Interviewer: The target is a pyridoxamine 5'-phosphate oxidase family protein.

Target sequence: MPTMTDDQAQEFLAAPRIGVLSIARVDLEQRTAPLSIPIWYEYAPGGDLSIVTPVDSFKATVLRAAGRATLLVEESVPRIRYVSVECELADELPPDPAHTRAMASRYLPQDQIEQFLANVPIEGRFVLRPVRWRSADLG

Starting minibinder: SEEAEKLAAKIAKLVEEIEKLGKEGGNSEKTENAIFAIATQNLDPEDDDPVKGLKIVIKFLEGMKKNLEKKLKQ

This is the structural model for those sequences.
């Protein structure tokens, strides 16, 4: 299987991409699929991932209960590539406007950041520690 | 509900207008990313009261529209 090197996978993840976060739903009485949702994330090579989401959101509730999540990021143009990272929930930090601004700066034009920040609900920060990497570069 | 349906229709119209403005301003990818993030973070299908989330998204999209219009007129 054509995999990326560790450096390649980390640099792929470091670019601002829309990820899919998948979280097991811990319910002993139901056979339910994981919650899978698109999300912005922040990552620098060698470090942890972070996401922000409203503290009262369903995704935050499911993430706290599971304590683990997988982030998948993929690209189909110009190349077919993906990185999938299994993570442990390492920390939940209080809202931090500087971090929320940094997240918005990865994904939004500069002139829309202030409007976004003025209207986003209060967002908690969730630190996700990578524990297993999978990747492919299928050209 | 009827209110939720009306708000969803308003969002669809706003998204269409914003996407057009983004293309005119050369910001299509970043505009699409912004719409996607706002929708995914505020429209939760597990939410018992979807009207509140829909109103939050509308407020964000109206602000985005104003910013894009202002940029095009500079």
């Amino acid at each position: 299987m054509p995999t990326m090197t560790d450096d390649q996978a980390q640099e792929f993840l470091a670019a601002p991409r829309i990820g899919v976060l998948s979280i097991a739903r811990v319910d002993l009485e139901q056979r339910t699929a994981p919650l899978s949702i698109p999300i912005w994330y922040e990552y620098a090579p060698g470090g942890d991932l972070s996401i922000v989401t409203p503290v009262d959101s369903f995704k935050a509730t499911v993430l706290r209960a599971a304590g683990r999540a997988t982030l998948l990021v993929e690209e189909s143009v110009p190349r077919i590539r993906y990185v999938s990272v299994e993570c442990e929930l390492a920390d939940e930090l209080p809202p931090d406007p500087a971090h929320t601004r940094a997240m918005a700066s990865r994904y939004l034009p500069q002139d829309q950041i202030e409007q976004f920040l003025a209207n986003v609900p209060i967002e908690g920060r969730f630190v996700l520690r990578p524990v297993r990497w999978r990747s492919a570069d299928l050209g | 509900s009827e209110e939720a349906e009306k708000l969803a229709a308003k969002i669809a119209k706003l998204v269409e207008e914003i996407e057009k403005l983004g293309k005119e301003g050369g910001n299509s990818e970043k505009t699409e990313n912004a719409i996607f993030a706002i929708a995914t973070q505020n429209l939760d299908p597990e939410d018992d009261d979807p009207v509140k989330g829909l109103k939050i998204v509308i407020k964000f999209l109206e602000g985005m529209k104003k910013n894009l219009e202002k940029k095009l007129k500079q």

Designer: All structures and outcomes here are computed predictions, not measurements.

Interviewer: Take N to V at position 42, in the binder's helix 2, with D to Y at position 44 and E to Y at position 46, in the following loop. N42 grazes target P121, D44 grazes target F58, and E46 rests on F58. What happens?

Designer: The variant is a comparable predicted binder, so the start remains the incumbent. V42, Y44 and Y46 meet target V120, P38 and P54 respectively, with no net gain.

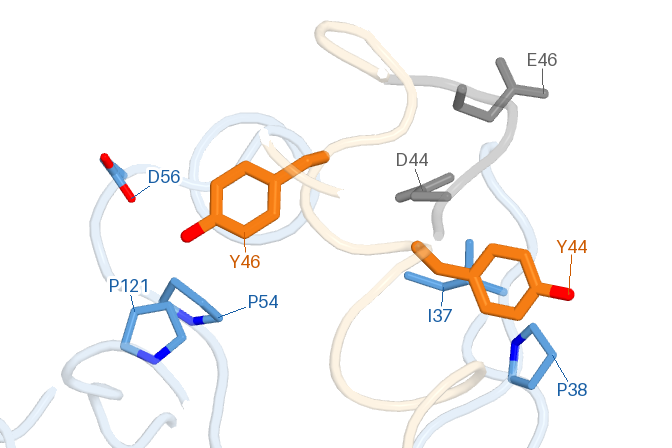
E to Y at position 46 and D to Y at position 44 near target P38 and P54, with old side chains gray (overlaid on the new pose), new ones orange and target residues blue. In every panel, a dashed line is a polar contact in that particular model; the discussion ignores those that don't recur across predictions.

Interviewer: In helix 3, what about F to Q at position 60 and N to L at position 67? F60 brushes target F116, and N67 brushes target D111, Q112 and Q115.

Designer: Predicted binding is about unchanged, and the incumbent stays. Q60 lies against F116 and hydrogen-bonds to its backbone, while L67 meets Q112.

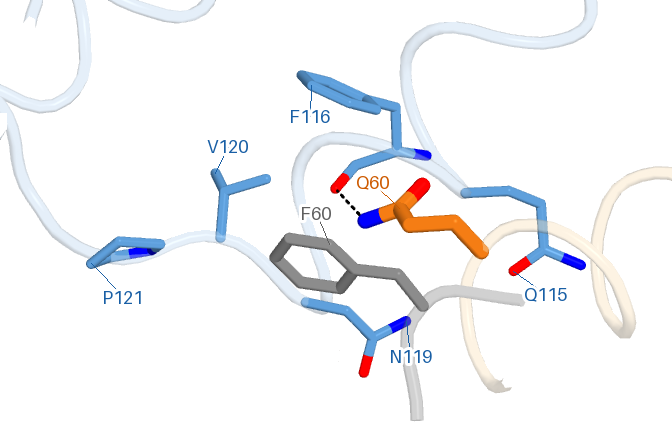
F to Q at position 60, with target Q115, F116 and N119.

Interviewer: And F to I at position 60, beside target F116, with G to S at position 63, which skims target Q115?

Designer: That is a poorer predicted binder. It has no reliable placement, so contacts cannot explain why.

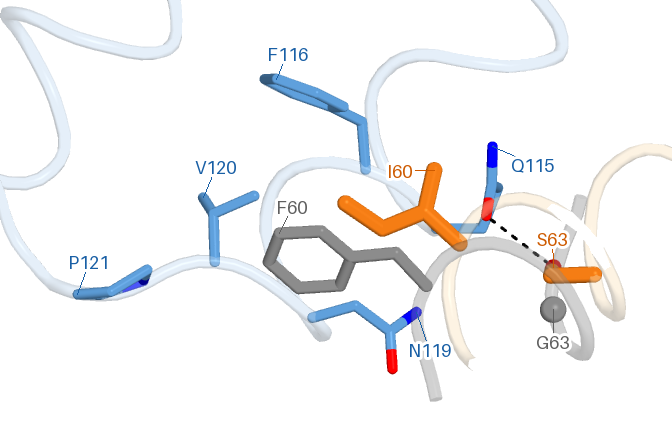
F to I at position 60 and G to S at position 63, with target Q115 and F116.

Interviewer: Consider F to Y at position 36, in helix 2, and E to Y at position 46. F36 touches target I18 and P38, and E46 touches target F58.

Designer: This is a better predicted binder and becomes the incumbent. Y36 keeps I18. Y46 spreads over target L35, I37 and F58 and hydrogen-bonds to the S36 backbone, while binder D44 gains a salt bridge to target K59. A ring plausibly suits that greasy patch better than a carboxylate. However, Y46 sits elsewhere in the earlier, neutral variant, so context seems to matter.

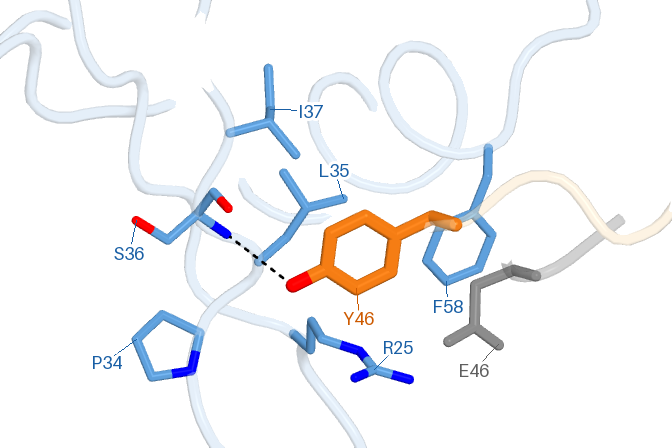
E to Y at position 46, with target L35, S36, I37 and F58.

Interviewer: How about G to S at position 63 and M to I at position 64? G63 skims target Q115, and M64 leans on target Q112.

Designer: The result is a far poorer predicted binder. S63 meets Q115 and I64 keeps Q112, but binder A34 loses target P109, and binder N67 loses its hydrogen bond to the target's D111 backbone. Added bulk or branching may unseat the helices.

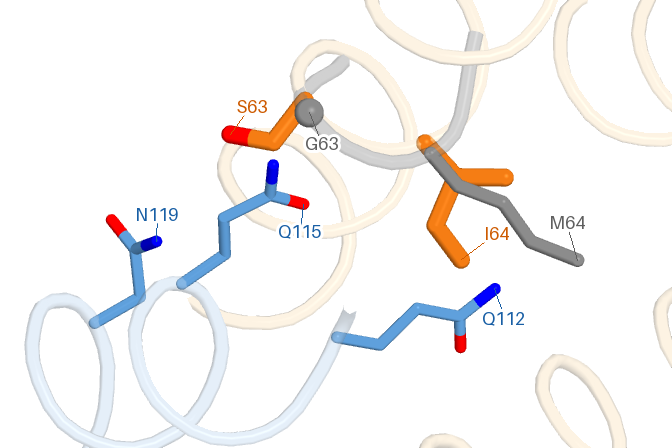
M to I at position 64 and G to S at position 63, with target Q112 and Q115.

Interviewer: Try I to H at position 56 and F to Y at position 60, both in helix 3. I56 touches target P121. F60 now covers target L108, Q112 and F116, and its backbone hydrogen-bonds to Q115.

Designer: It is a poorer predicted binder. H56 keeps P121 and hydrogen-bonds to the target's N119 backbone, while Y60 contacts L108, Q115 and F116 without the backbone bond. Burying polar groups may cost more than the new bond repays.

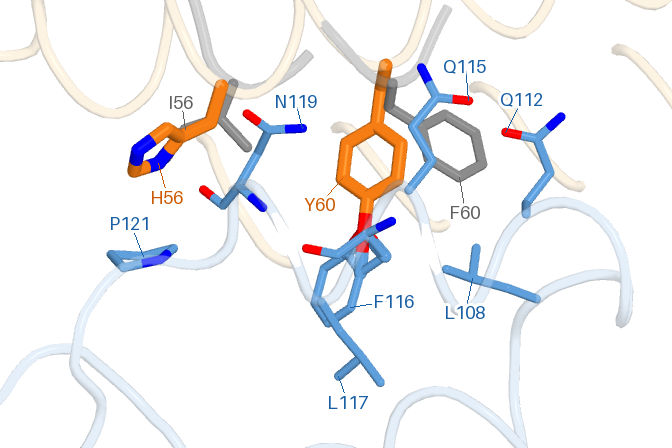
F to Y at position 60 and I to H at position 56, with target L108, F116, N119 and P121.

Interviewer: What of A to M at position 34, D to V at position 44 and K to M at position 59? A34, in helix 2, touches target P109, D44 pairs with target K59, and the binder's own K59, in helix 3, touches target N119.

Designer: Together they give a much poorer predicted binder, with no dependable pose. Valine cannot form the salt bridge, but no substitution can be singled out.

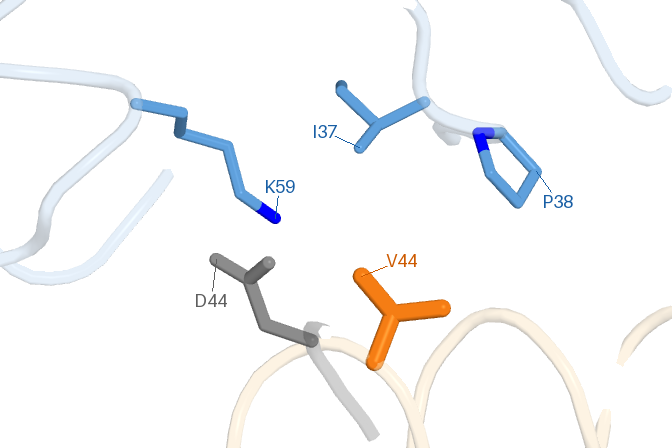
D to V at position 44, with target I37, P38 and K59.

Interviewer: Suppose Y to V at position 46 accompanies F to Y at position 60. Y46 covers target L35, I37 and F58 and bonds to S36, while F60 covers target L108, Q112 and F116.

Designer: Compared with the incumbent, it is a poorer predicted binder. Y60 keeps those neighbors and hydrogen-bonds to Q112. V46 reaches only L35 and F58, and binder P45 also loses I37. Valine is probably too short to span the patch.

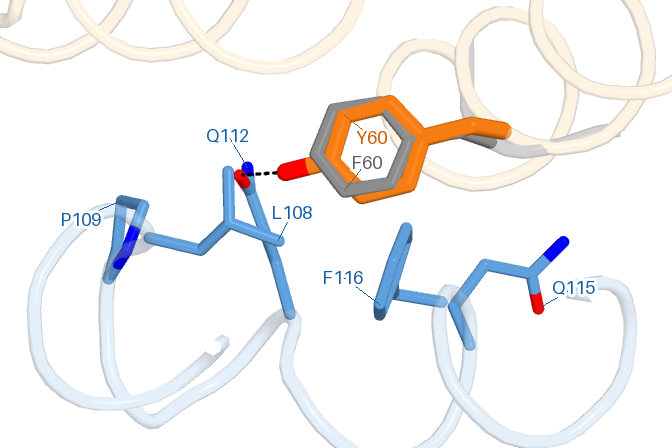
F to Y at position 60, with target L108, Q112 and F116.

Interviewer: And F to T at position 60 with M to K at position 64? Both old residues touch target Q112, and F60 also reaches L108 and F116.

Designer: These make a poorer predicted binder. K64 keeps Q112, T60 keeps only F116, and binder I38 loses F116. Thinner nonpolar cover around that ring may be responsible.

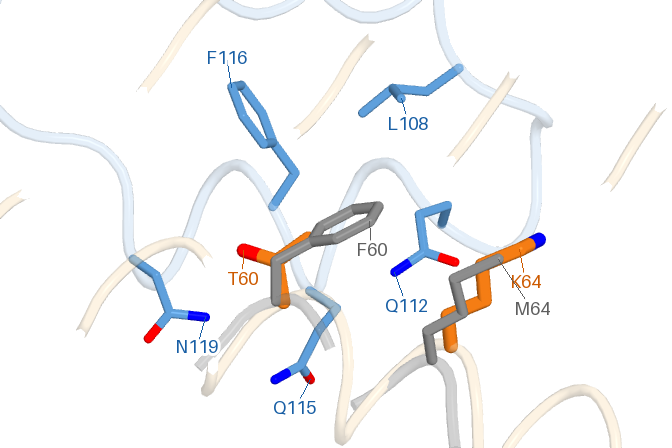
F to T at position 60 and M to K at position 64, with target L108, Q112 and F116.

Interviewer: How does Y to W at position 46 fare with F to G at position 60? The old rings sit by target I37 and F116, respectively.

Designer: That variant is a far poorer predicted binder and cannot be placed with confidence. Tryptophan might crowd its site, and glycine removes packing and can weaken a helix, but both explanations are guesses.

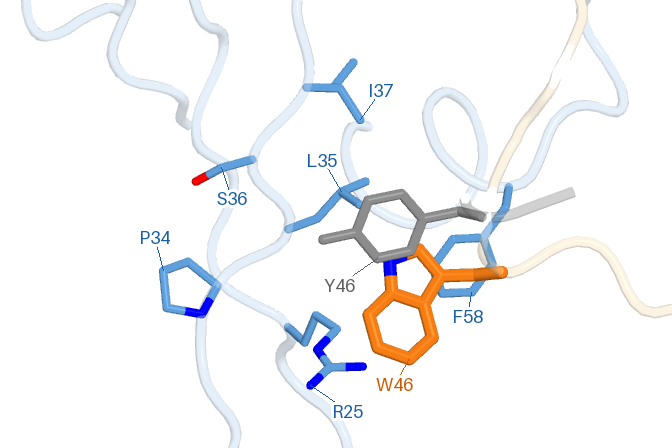
Y to W at position 46, with target L35, S36, I37 and F58.

Interviewer: Take F to N at position 60 and M to H at position 64, where the old residues cover target L108, Q112 and F116 between them.

Designer: The pair yields a poorer predicted binder. N60 hydrogen-bonds to the F116 backbone and H64 to Q112, but L108 slips out of reach and binder I38 loses F116. Those bonds apparently do not make up for the lost packing.

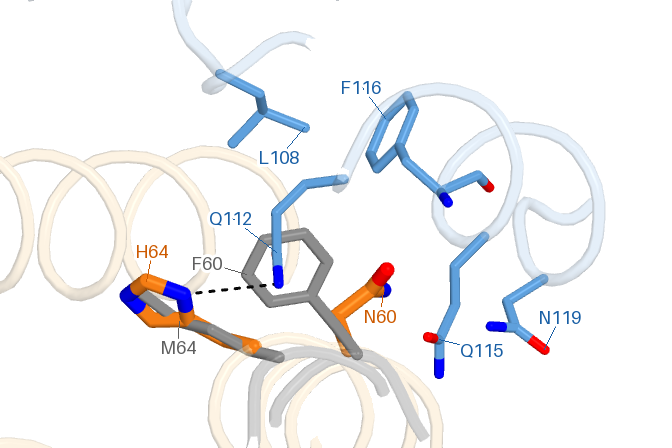
F to N at position 60 and M to H at position 64, with target L108, Q112 and F116.

Interviewer: In helix 2, consider T to V at position 40 and Q to K at position 41. T40 touches target P38. Q41 rests on target W40 and hydrogen-bonds to the backbones of W40 and V52.

Designer: Here is a better predicted binder, and a new incumbent. V40 nestles among target I18, P38, I39 and W40. K41 keeps the V52 bond, lies along W40 and F116, and forms a salt bridge with target E123. Both plausibly help: valine replaces a hydroxyl with a methyl in nonpolar surroundings, and lysine carries a charge past aromatic rings to an acid.

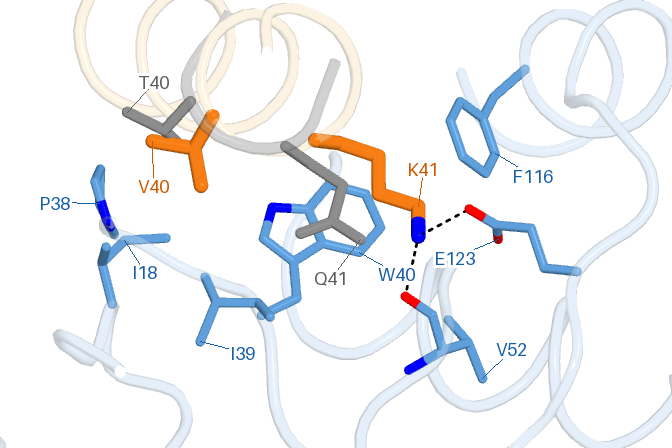
Q to K at position 41 and T to V at position 40, with target I18, P38, W40 and E123.

Interviewer: What about Y to E at position 36, A to K at position 37 and M to N at position 64? These touch target I18, W40 with Y107, and Q112, respectively.

Designer: It is a poorer predicted binder. K37 adds a hydrogen bond to the Y107 backbone, but E36 and N64 hardly reach their partners. Binder K30 and A34 lose target P109, and binder K71 loses its salt bridge to target D111. Shorter polar side chains may loosen the fit.

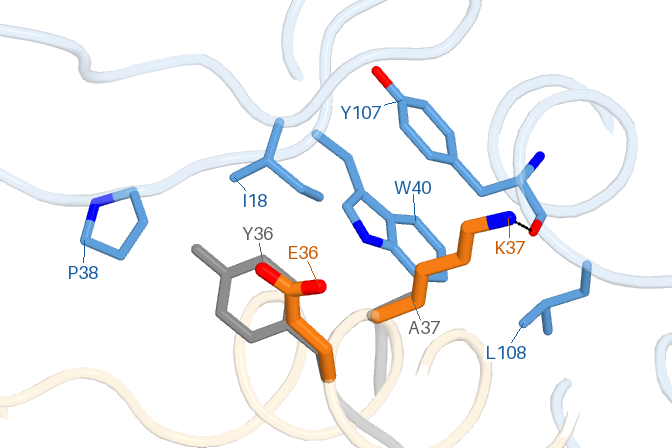
A to K at position 37 and Y to E at position 36, with target I18, W40 and Y107.

Interviewer: And K to I at position 30, in helix 2, with V to Y at position 40? K30 touches target P109, and V40 sits among target I18, P38, I39 and W40.

Designer: This comes out a much poorer predicted binder. I30 keeps P109, but Y40 retains only I18 and P38. In the binder's loop, P45 loses target I37 and Y46 loses its bond to target S36. The ring may be too large, displacing the loop.

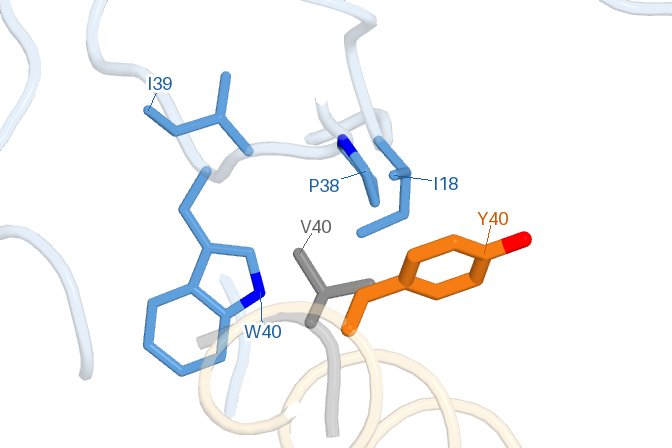
V to Y at position 40, with target I18, P38, I39 and W40.

Interviewer: Try A to Q at position 34 and N to H at position 67. A34 touches target P109, and N67 hydrogen-bonds to the target's D111 backbone.

Designer: A poorer predicted binder results. Q34 still meets P109 and H67 bonds to D111, but binder K30 loses P109 and binder K71 loses its salt bridge. The larger side chains may push this edge away.

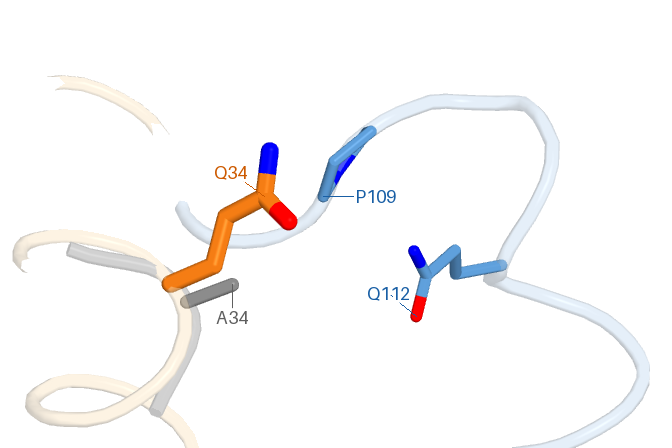
A to Q at position 34, with target P109 and Q112.

Interviewer: What of K to F at position 41 and G to L at position 63? K41 engages target W40, V52, F116 and E123, while G63 skims target Q112 and Q115.

Designer: The variant is a far poorer predicted binder, with no trustworthy pose. Phenylalanine cannot pair with E123, and leucine may not fit where glycine sits, though neither effect is isolated.

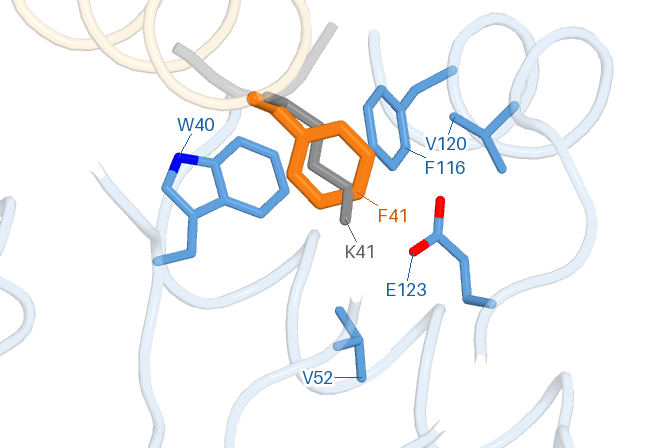
K to F at position 41, with target W40, V52, F116 and E123.

Interviewer: Consider I to V at position 38, in helix 2, and F to V at position 60. Both old residues touch target F116, and F60 also reaches L108 and Q112.

Designer: This is a better predicted binder and takes over as incumbent. V38 only grazes L108 and F116. V60 rests on F116, its backbone hydrogen-bonding to target Q115, and binder N67 gains a bond to Q112. The contacts don't clearly explain the gain. Shrinking both together may let the helices settle, so the earlier losses at position 60 need not reflect size.

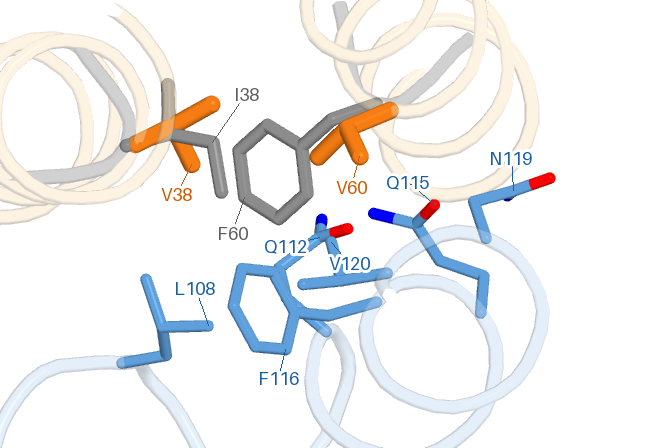
F to V at position 60 and I to V at position 38, with target L108, Q115 and F116.

Interviewer: How about E to A at position 32, N to F at position 42 and D to Q at position 44? E32, in helix 2, has no lasting target contact. N42 brushes target F116 and V120, and D44 touches target I37 and pairs with target K59.

Designer: It is a better predicted binder and replaces the incumbent. A32 stays clear of the target, F42 settles against F116 and V120, and Q44 hydrogen-bonds to K59 and the target's P38 backbone. Binder V40 loses target I39 and W40, and binder K41 loses its V52 bond. Added nonpolar burial and the new hydrogen bonds probably outweigh those losses.

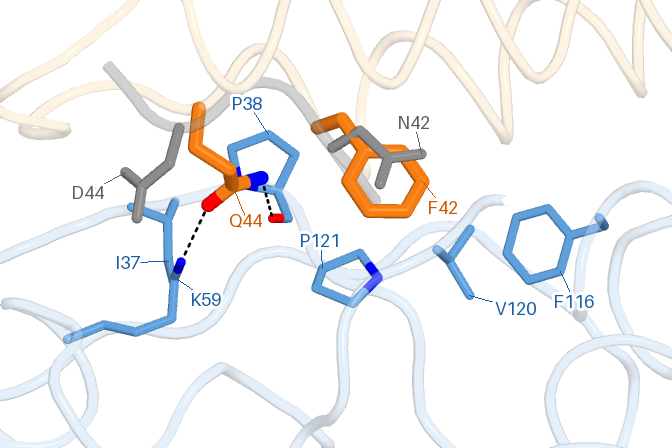
D to Q at position 44 and N to F at position 42, with target P38, K59, F116 and V120.

Interviewer: Which design is best overall?

Designer: That last variant, a far better predicted binder than the start, with a confidently modelled interface.

Final sequence: SEEAEKLAAKIAKLVEEIEKLGKEGGNSEKTANAIYAVAVKFLQPYDDDPVKGLKIVIKVLEGMKKNLEKKLKQ

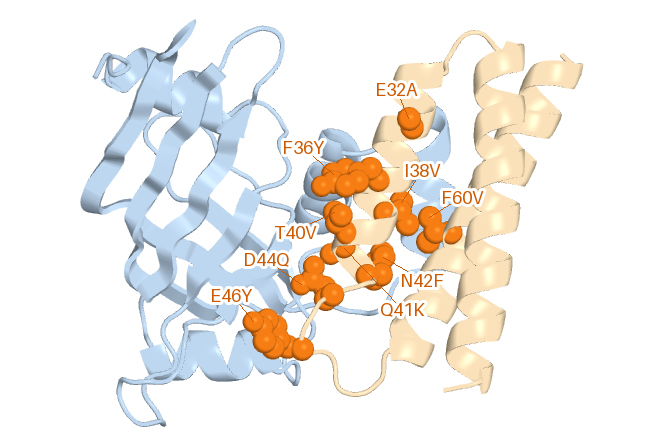
The final complex, with the target pale blue, the binder pale orange and side chains that differ from the start as orange spheres.

Interviewer: What does this target want from a binder?

Designer: The predictions favor nonpolar cover with well-placed polar partners, though the substitutions come in groups, so individual credit is inferred. On helix 2, they favor Y36 and a compact V40 by target I18, K41 reaching target E123, and F42 against target F116 and V120. In the loop, they favor Q44 bonding to target P38 and K59, and Y46 across target L35, I37 and F58. On helix 3, they favor V60, paired with binder V38, at target F116, along with M64 at target Q112, and N67 and K71 at target D111.

They disfavor variants that enlarge binder A34, V40 or G63, remove the charge at position 41, replace M64, or swap Y46 for valine or tryptophan. Extra hydrogen bonds that come at the expense of packing tend not to improve predicted binding.